The target is a WGR domain-containing protein from Methylococcaceae.

Target sequence: MLTPVAYLEARDPARNIHRAYSIAYGQDLFGNWIVETTYGRIGAKGRTIVTIVGNEDEALKYVQKSLKRRQTAPKRIGVGYENRQS

Starting nanobody, numbered sequentially along its chain: QVQLQESGGGSVQAGGSLKLSCAASGRIFSILIVGWFRQAPGQDREFVATIYQNGITKYADSVKGRFTISRDNAKNTGYLQMNSLKPEDTAVYYCAAYIEVRTPRPYIGYYWGQGTQVTVSS

Here is the predicted structure of the unmutated complex.
Amino acid sequence: MLTPVAYLEARDPARNIHRAYSIAYGQDLFGNWIVETTYGRIGAKGRTIVTIVGNEDEALKYVQKSLKRRQTAPKRIGVGYENRQS
Amino acid sequence: QVQLQESGGGSVQAGGSLKLSCAASGRIFSILIVGWFRQAPGQDREFVATIYQNGITKYADSVKGRFTISRDNAKNTGYLQMNSLKPEDTAVYYCAAYIEVRTPRPYIGYYWGQGTQVTVSS
């Protein structure tokens, strides 16, 4: 079972920006260490990308790098990501 | 629901080849992570191979270089090509798949086939 880390949304309706982002990590059904990220429009299924990593430390480093990139969104796309919890 | 059905098992001499298939029904196959386990008599179930939605693969060390996992999303089928078979590859092979979706709502599904026997004689 993967450990969820974050669910984030970025919204700017005037520019048609309705982005959702989620990230989780852990060992999957097959015992592989992975980081799973999902991107897409808020309310939609989105696109899921899986990254295979060697261990928990590598997964956590990848997660931190990915979340840091979301923190630079205001400079890159003019709107920031905010935490949402379901 | 997803149902998985294995085929392609059988008996072969050492050094031979077999190709296993895992046909999925009930959901779009392209969203599943698919893989294989095997279990020999008196042993724990052993991971064999995984293929992810984006085509990334992972193999157990014991089969690297001899087995190839693949998928054909148009046919809703995954494959395990087994070459250079050895008697120690004798086992029941199980297709397994999962999906984990976090947006818009969390959903997790795990799916298992019933297994197909592979027997490799010396």

All structures, and all judgments of whether an edit raises, lowers or preserves binding, are computed rather than measured.

In round 1, does editing the binder's Glu100 to Gln and Thr103 to Asn bring stronger predicted binding than the starting design's?

Result: No, predicted binding weakens greatly. In the starting CDR3 loop, Glu100 touches target Leu2 near the like-charged Glu36, while Thr103 rests on target Tyr7 and hydrogen-bonds to the Lys45 backbone. Gln might ease the repulsion, but the variant cannot be placed reliably, and neither edit can be blamed alone.

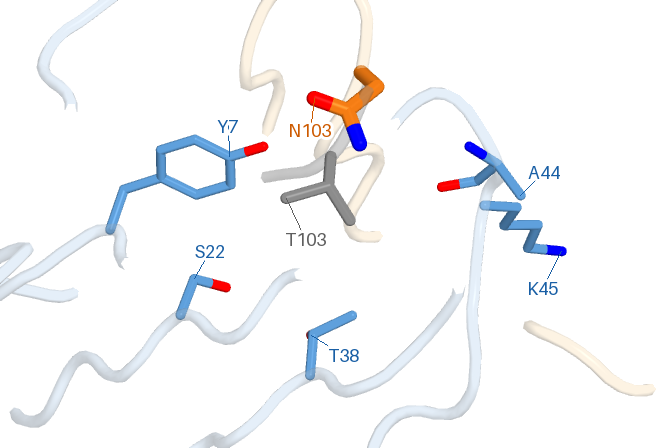
Thr103 to Asn is overlaid on the earlier pose, with the old side chain gray, the new one orange and target residues, including Tyr7 and Lys45, blue. These views use one predicted model apiece and draw its polar contacts as dashes; the description keeps to bonds found in a majority of the models.

In round 2, does Lys58 to Phe make a better or a worse binder?

Result: A much worse one, as modelled. Lys58 in CDR2 lies against target Asn32 and Ile52. Phe replaces a flexible, charged chain with a rigid ring, but with no dependable pose, the contacts cannot explain the loss.

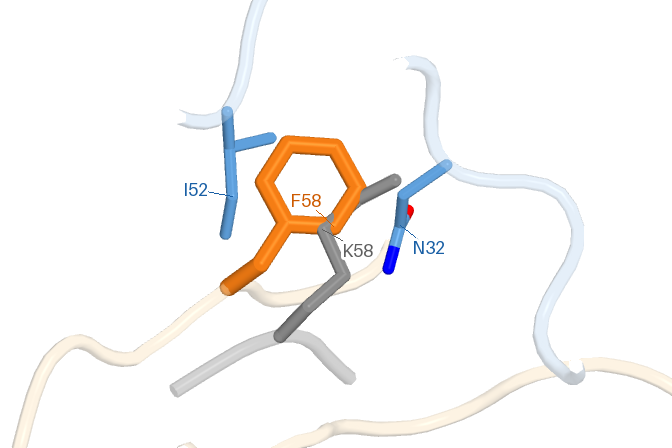
Lys58 to Phe is shown beside target Asn32 and Ile52.

In round 3, is binding preserved, improved or reduced following Ile108 to Asn?

Result: Sharply reduced, in the prediction. Ile108 in CDR3 touches target Met1, and the variant finds no clear placement. A polar amide may be a poor partner for that greasy side chain.

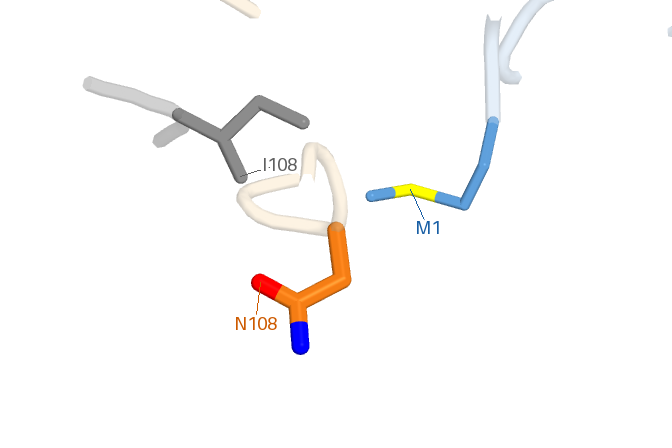
Ile108 to Asn is overlaid on the earlier pose near target Met1.

For round 4's variant, Gln53 to Leu with Ile56 to Leu, which way does binding move?

Result: Downward; predicted binding deteriorates. In CDR2, Gln53 grazes target Val50 and Ile56 sits against target Ile52. Leucines look suited to such nonpolar neighbours, yet the pose becomes uncertain and the cause is unclear.

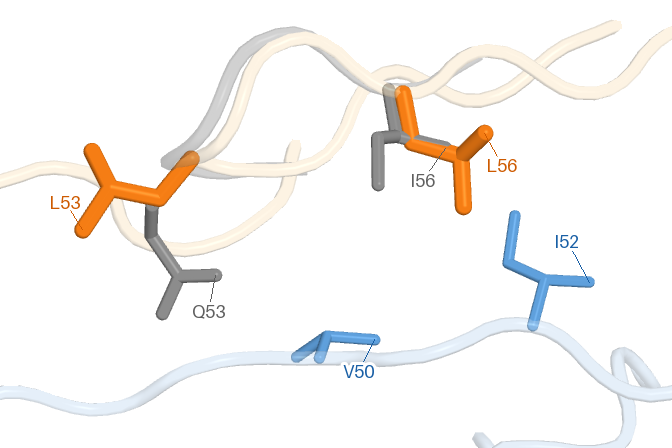
Gln53 to Leu and Ile56 to Leu are overlaid on the earlier pose near target Val50 and Ile52.

In round 5, does Pro106 to Asp strengthen binding?

Result: No, computed binding weakens. Pro106 has no lasting target contact, and the variant's placement is unreliable. Proline restricts the backbone, so it may help shape CDR3.

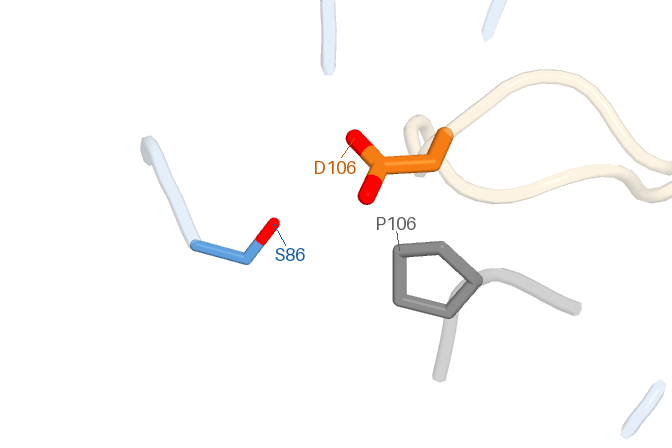
Pro106 to Asp is overlaid on the earlier pose near target Ser86.

In round 6, would you expect a better or a worse binder from Thr103 to Ser?

Result: A far worse binder is predicted, with no settled pose. Ser keeps a hydroxyl that could bond to the target's Lys45 backbone but lacks threonine's methyl group. That branch may support packing against target Tyr7 or steady the loop.

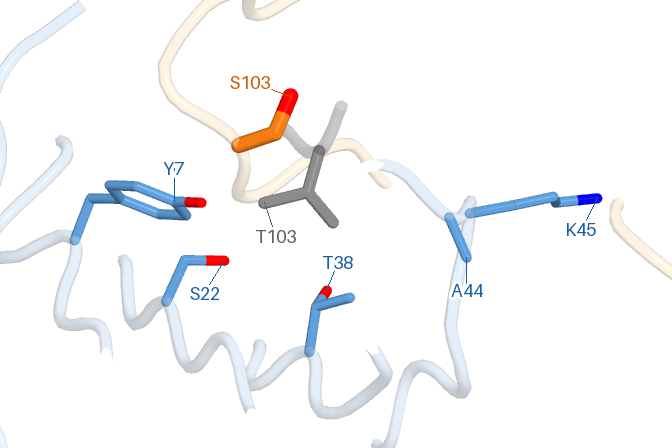
Thr103 to Ser is overlaid on the earlier pose near target Tyr7 and Lys45.

In round 7, is binding preserved, improved or reduced after Tyr98 to Lys and Glu100 to Gln?

Result: Reduced, by prediction. Tyr98 in CDR3 hydrogen-bonds to target Asp28 and lies against Leu29 and Phe30. Lys and Gln might seem to suit the target's acidic Asp28 and Glu36, but no trustworthy pose emerges. Losing the ring may matter, though the edits are not separated.

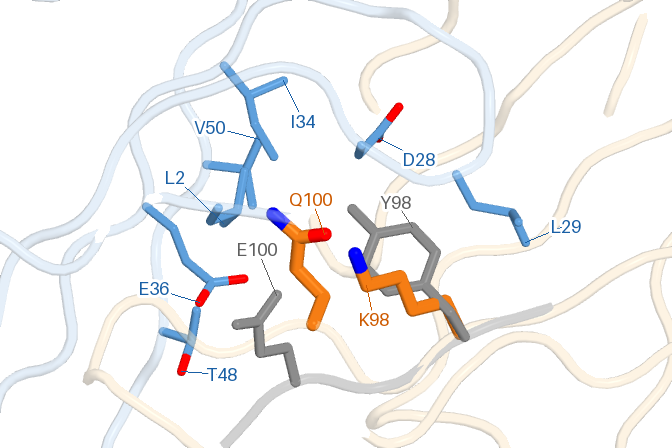
Tyr98 to Lys and Glu100 to Gln are overlaid on the earlier pose near target Leu2, Asp28, Leu29 and Glu36.

In round 8, still working from the starting design, which way does Ser30 to Arg move binding?

Result: Upward; predicted binding improves, making this the best design so far. Ser30 in CDR1 has no stable contact, whereas the longer Arg hydrogen-bonds to the backbone of target Thr48.

The pose also shifts. Binder Leu32 now meets target Val50, binder Ile33 meets Asp28, and binder Phe37 meets Leu29. In exchange, binder Thr50 loses its hydrogen bond to target Asn32, and binder Tyr98 lets go of Asp28. The gain may reflect this rearrangement as much as the new bond.

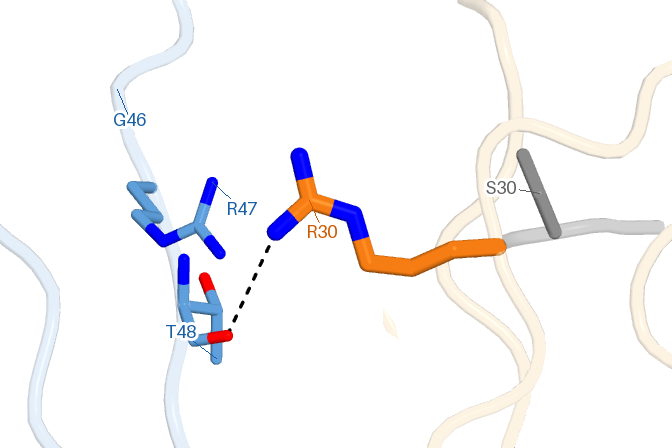
Ser30 to Arg is shown with target Gly46, Arg47 and Thr48.

In round 9, with Arg30 kept, do Lys58 to Phe and Ile108 to Pro bring stronger binding?

Result: Yes, stronger binding is predicted, and both edits are carried forward. Lys58 by now touches only target Ile52, while Phe covers Asn32 as well. Ile108 rests on target Thr48, while Pro merely brushes Glu36. Binder Arg30 and Gln53 lose their hydrogen bonds to the target backbone at Thr48 and Val50.

The same Phe fares badly in round 2, so its effect seems to depend on the shifted pose or on Pro108. Neither edit earns the credit alone.

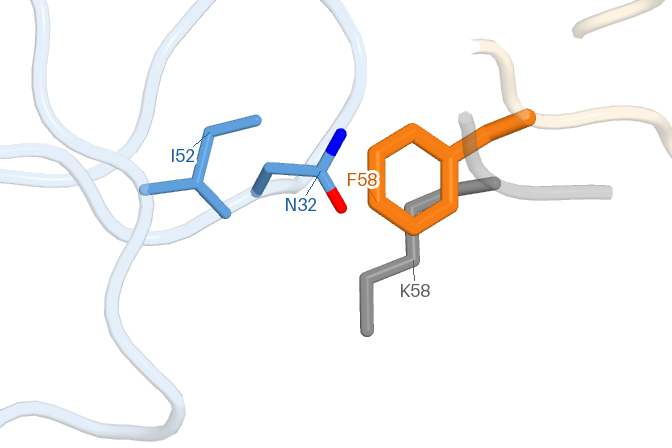
Lys58 to Phe is shown with target Asn32 and Ile52.

In round 10, does Arg102 to Asp turn this into a better or a worse binder?

Result: A better binder, as computed, and Asp102 is kept. In the current pose, Arg102 in CDR3 skims target Lys45, placing positive charge near positive charge. Asp forms a salt bridge with that lysine, which probably explains the gain.

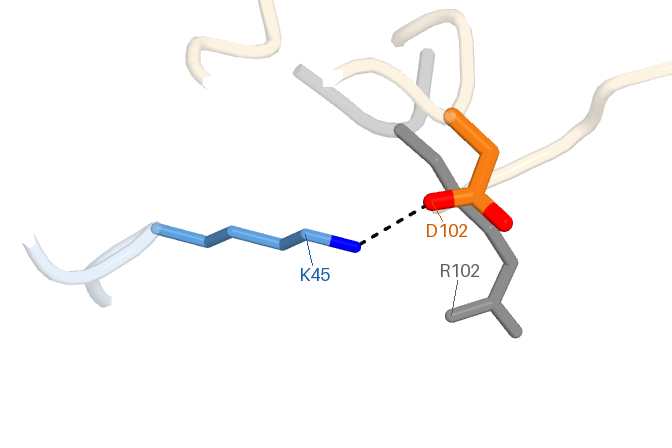
Arg102 to Asp is shown with target Lys45.

In round 11, is binding preserved, improved or reduced following Phe58 to Leu and Thr103 to Glu?

Result: Predicted binding is reduced. Leu58 still meets target Asn32 and Ile52, and Glu103, like Thr, only grazes target Lys45, forming no salt bridge. Leu may cover the patch less fully than a ring, but the unchanged contacts do not settle it.

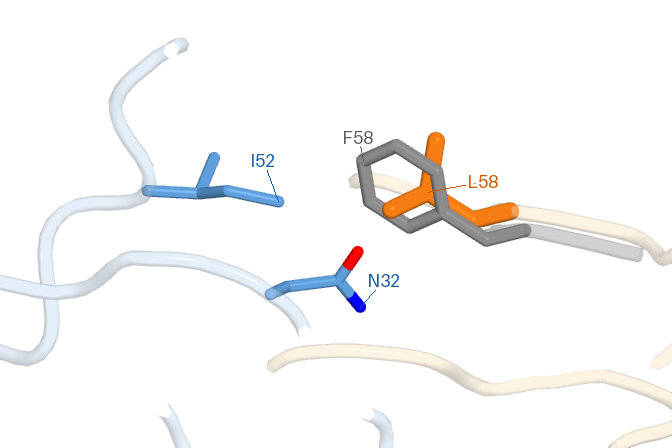
Phe58 to Leu is shown with target Asn32 and Ile52.

For round 12's variant, Phe58 to His with Tyr110 to Pro, in which direction does binding change?

Result: Steeply downward in the prediction, with no reliable pose. Tyr110 in CDR3 lies against target Asp28 and Leu29 and hydrogen-bonds to the Leu29 backbone. Pro has neither an aromatic ring nor a backbone NH, while His is more polar than the Phe beside target Ile52. Either edit could be costly.

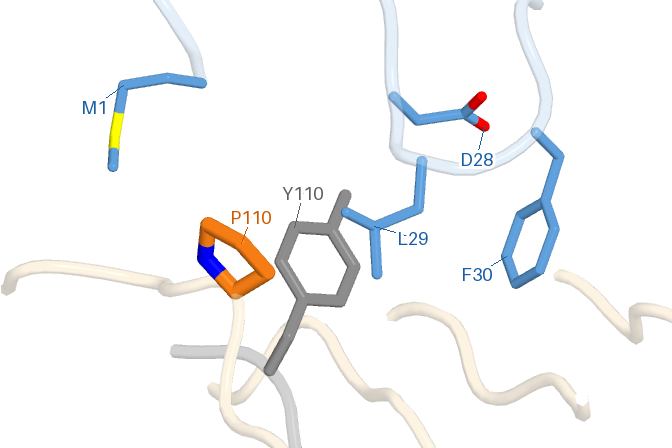
Tyr110 to Pro is shown with target Met1, Asp28, Leu29 and Phe30.

In round 13, do Gly35 to Leu and Thr50 to Leu give stronger binding than the best design so far?

Result: No, modelled binding is far weaker. Gly35 in CDR1 and Thr50 in CDR2 both border target Phe30. The variant docks differently, with Leu50 against target Pro13 and Leu35 just reaching Pro13 and His18. The larger side chains probably fill the space that Phe30 needs.

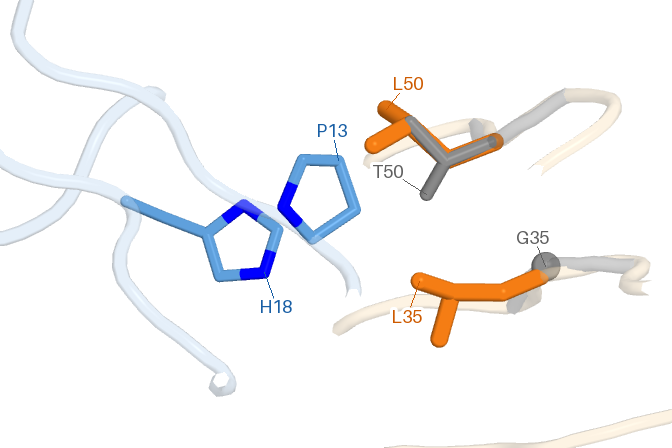
Gly35 to Leu and Thr50 to Leu are shown near target Pro13 and His18, with the old binder overlaid on the new pose.

In round 14, do Ile33 to Thr and Tyr110 to Ile make a better or a worse binder?

Result: A much worse binder is expected. Ile33 in CDR1 presses against target Asp28 and Phe30, and Tyr110 holds the same stretch at Asp28 and Leu29. The variant has no convincing pose, perhaps because both replacements offer less surface to that stretch.

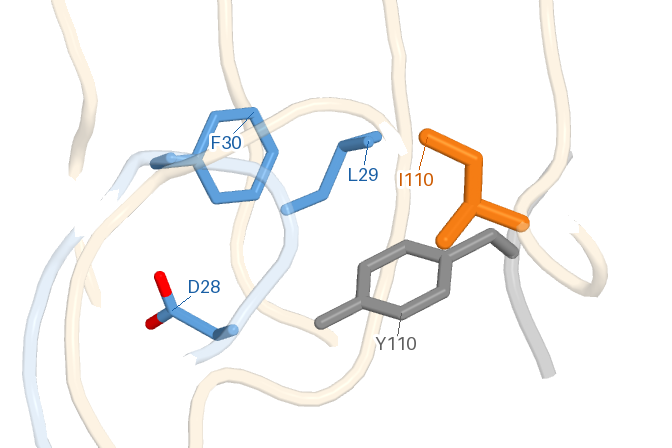
Tyr110 to Ile is overlaid on the earlier pose near target Asp28, Leu29 and Phe30.

In round 15, is binding preserved, improved or reduced following Ile56 to Gly?

Result: Roughly preserved, as predicted. Gly gives up the contact with target Ile52, while binder Gln53 regains its hydrogen bond to the target's Val50 backbone. These changes may offset each other, and the best design so far keeps Ile56.

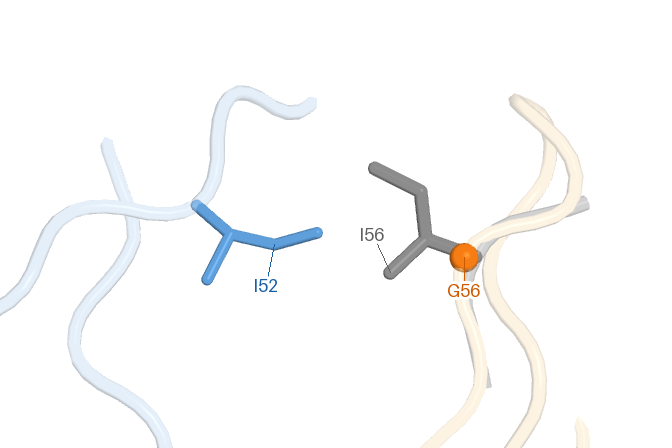
Ile56 to Gly is shown with target Ile52.

For round 16's variant, Leu32 to Arg with Thr103 to Leu, which way does binding go?

Result: Downward; computed binding deteriorates greatly, and the pose is unresolved. Leu32 in CDR1 sits on target Thr48 and Val50, whereas Thr103 hardly reaches target Lys45. Putting a charge against the Val50 patch is a plausible cause, though Leu103 may contribute.

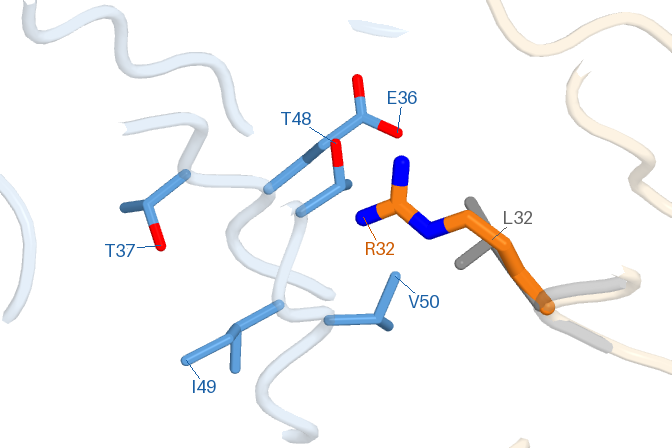
Leu32 to Arg is overlaid on the earlier pose near target Glu36, Thr48 and Val50.

In round 17, does Ile33 to Asn bring about stronger binding?

Result: No, predicted binding falls sharply. Ile33 contacts target Asp28 and Phe30, and with Asn the binder cannot be placed with confidence. This lone edit suggests that the Phe30 ring needs a nonpolar neighbour here.

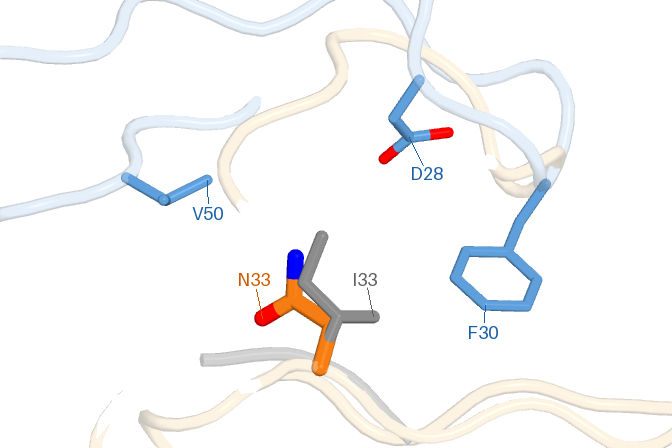
Ile33 to Asn is overlaid on the earlier pose near target Asp28, Phe30 and Val50.

The best design overall comes from round 10 and carries Ser30 to Arg, Lys58 to Phe, Arg102 to Asp and Ile108 to Pro. It is predicted to bind far better than the start, with a confidently modelled interface.

Final sequence: QVQLQESGGGSVQAGGSLKLSCAASGRIFRILIVGWFRQAPGQDREFVATIYQNGITFYADSVKGRFTISRDNAKNTGYLQMNSLKPEDTAVYYCAAYIEVDTPRPYPGYYWGQGTQVTVSS

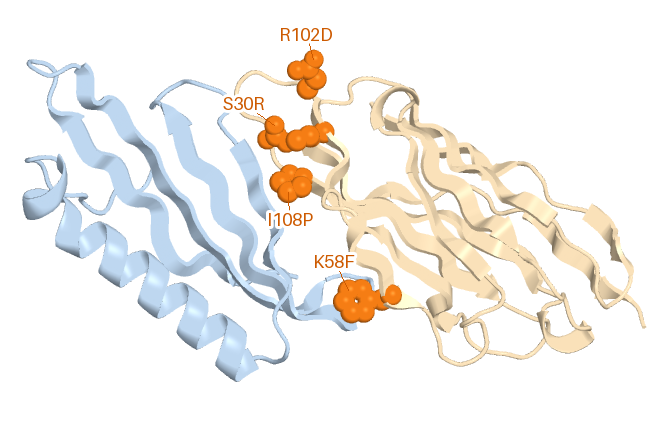
The whole final complex shows the target in pale blue, the binder in pale orange and the side chains that differ from the start as orange spheres.

The predictions favor a binder that encloses the target's Leu29 and Phe30 in a largely nonpolar pocket. Binder Ile33, Phe37, Phe47, Thr50 and Ala96 surround Phe30, with Gly35 leaving room, while binder Phe37, Tyr110 and Trp112 hold Leu29. Along the target's strands, they favor nonpolar or aromatic side chains: binder Leu32 on Thr48 and Val50, Phe58 on Asn32 and Ile52, and Tyr52, which covers Val50 and Ile52 and hydrogen-bonds to Asp28 and Asn32.

Polar contacts complete the site, with binder Tyr98 bonding to target Glu36, Glu100 to target Thr48, and an acid at 102 pairing with target Lys45. Binder Arg30 is favored although its hydrogen bond does not persist, and Phe58 is supported only alongside Arg30 and Pro108. Binder Ile56 appears dispensable.

The predictions argue against a polar residue at binder position 33 or a positive one at 102. Less directly, since these edits come in pairs, they discourage added bulk at 35 and 50, Arg at 32, and removing Tyr110.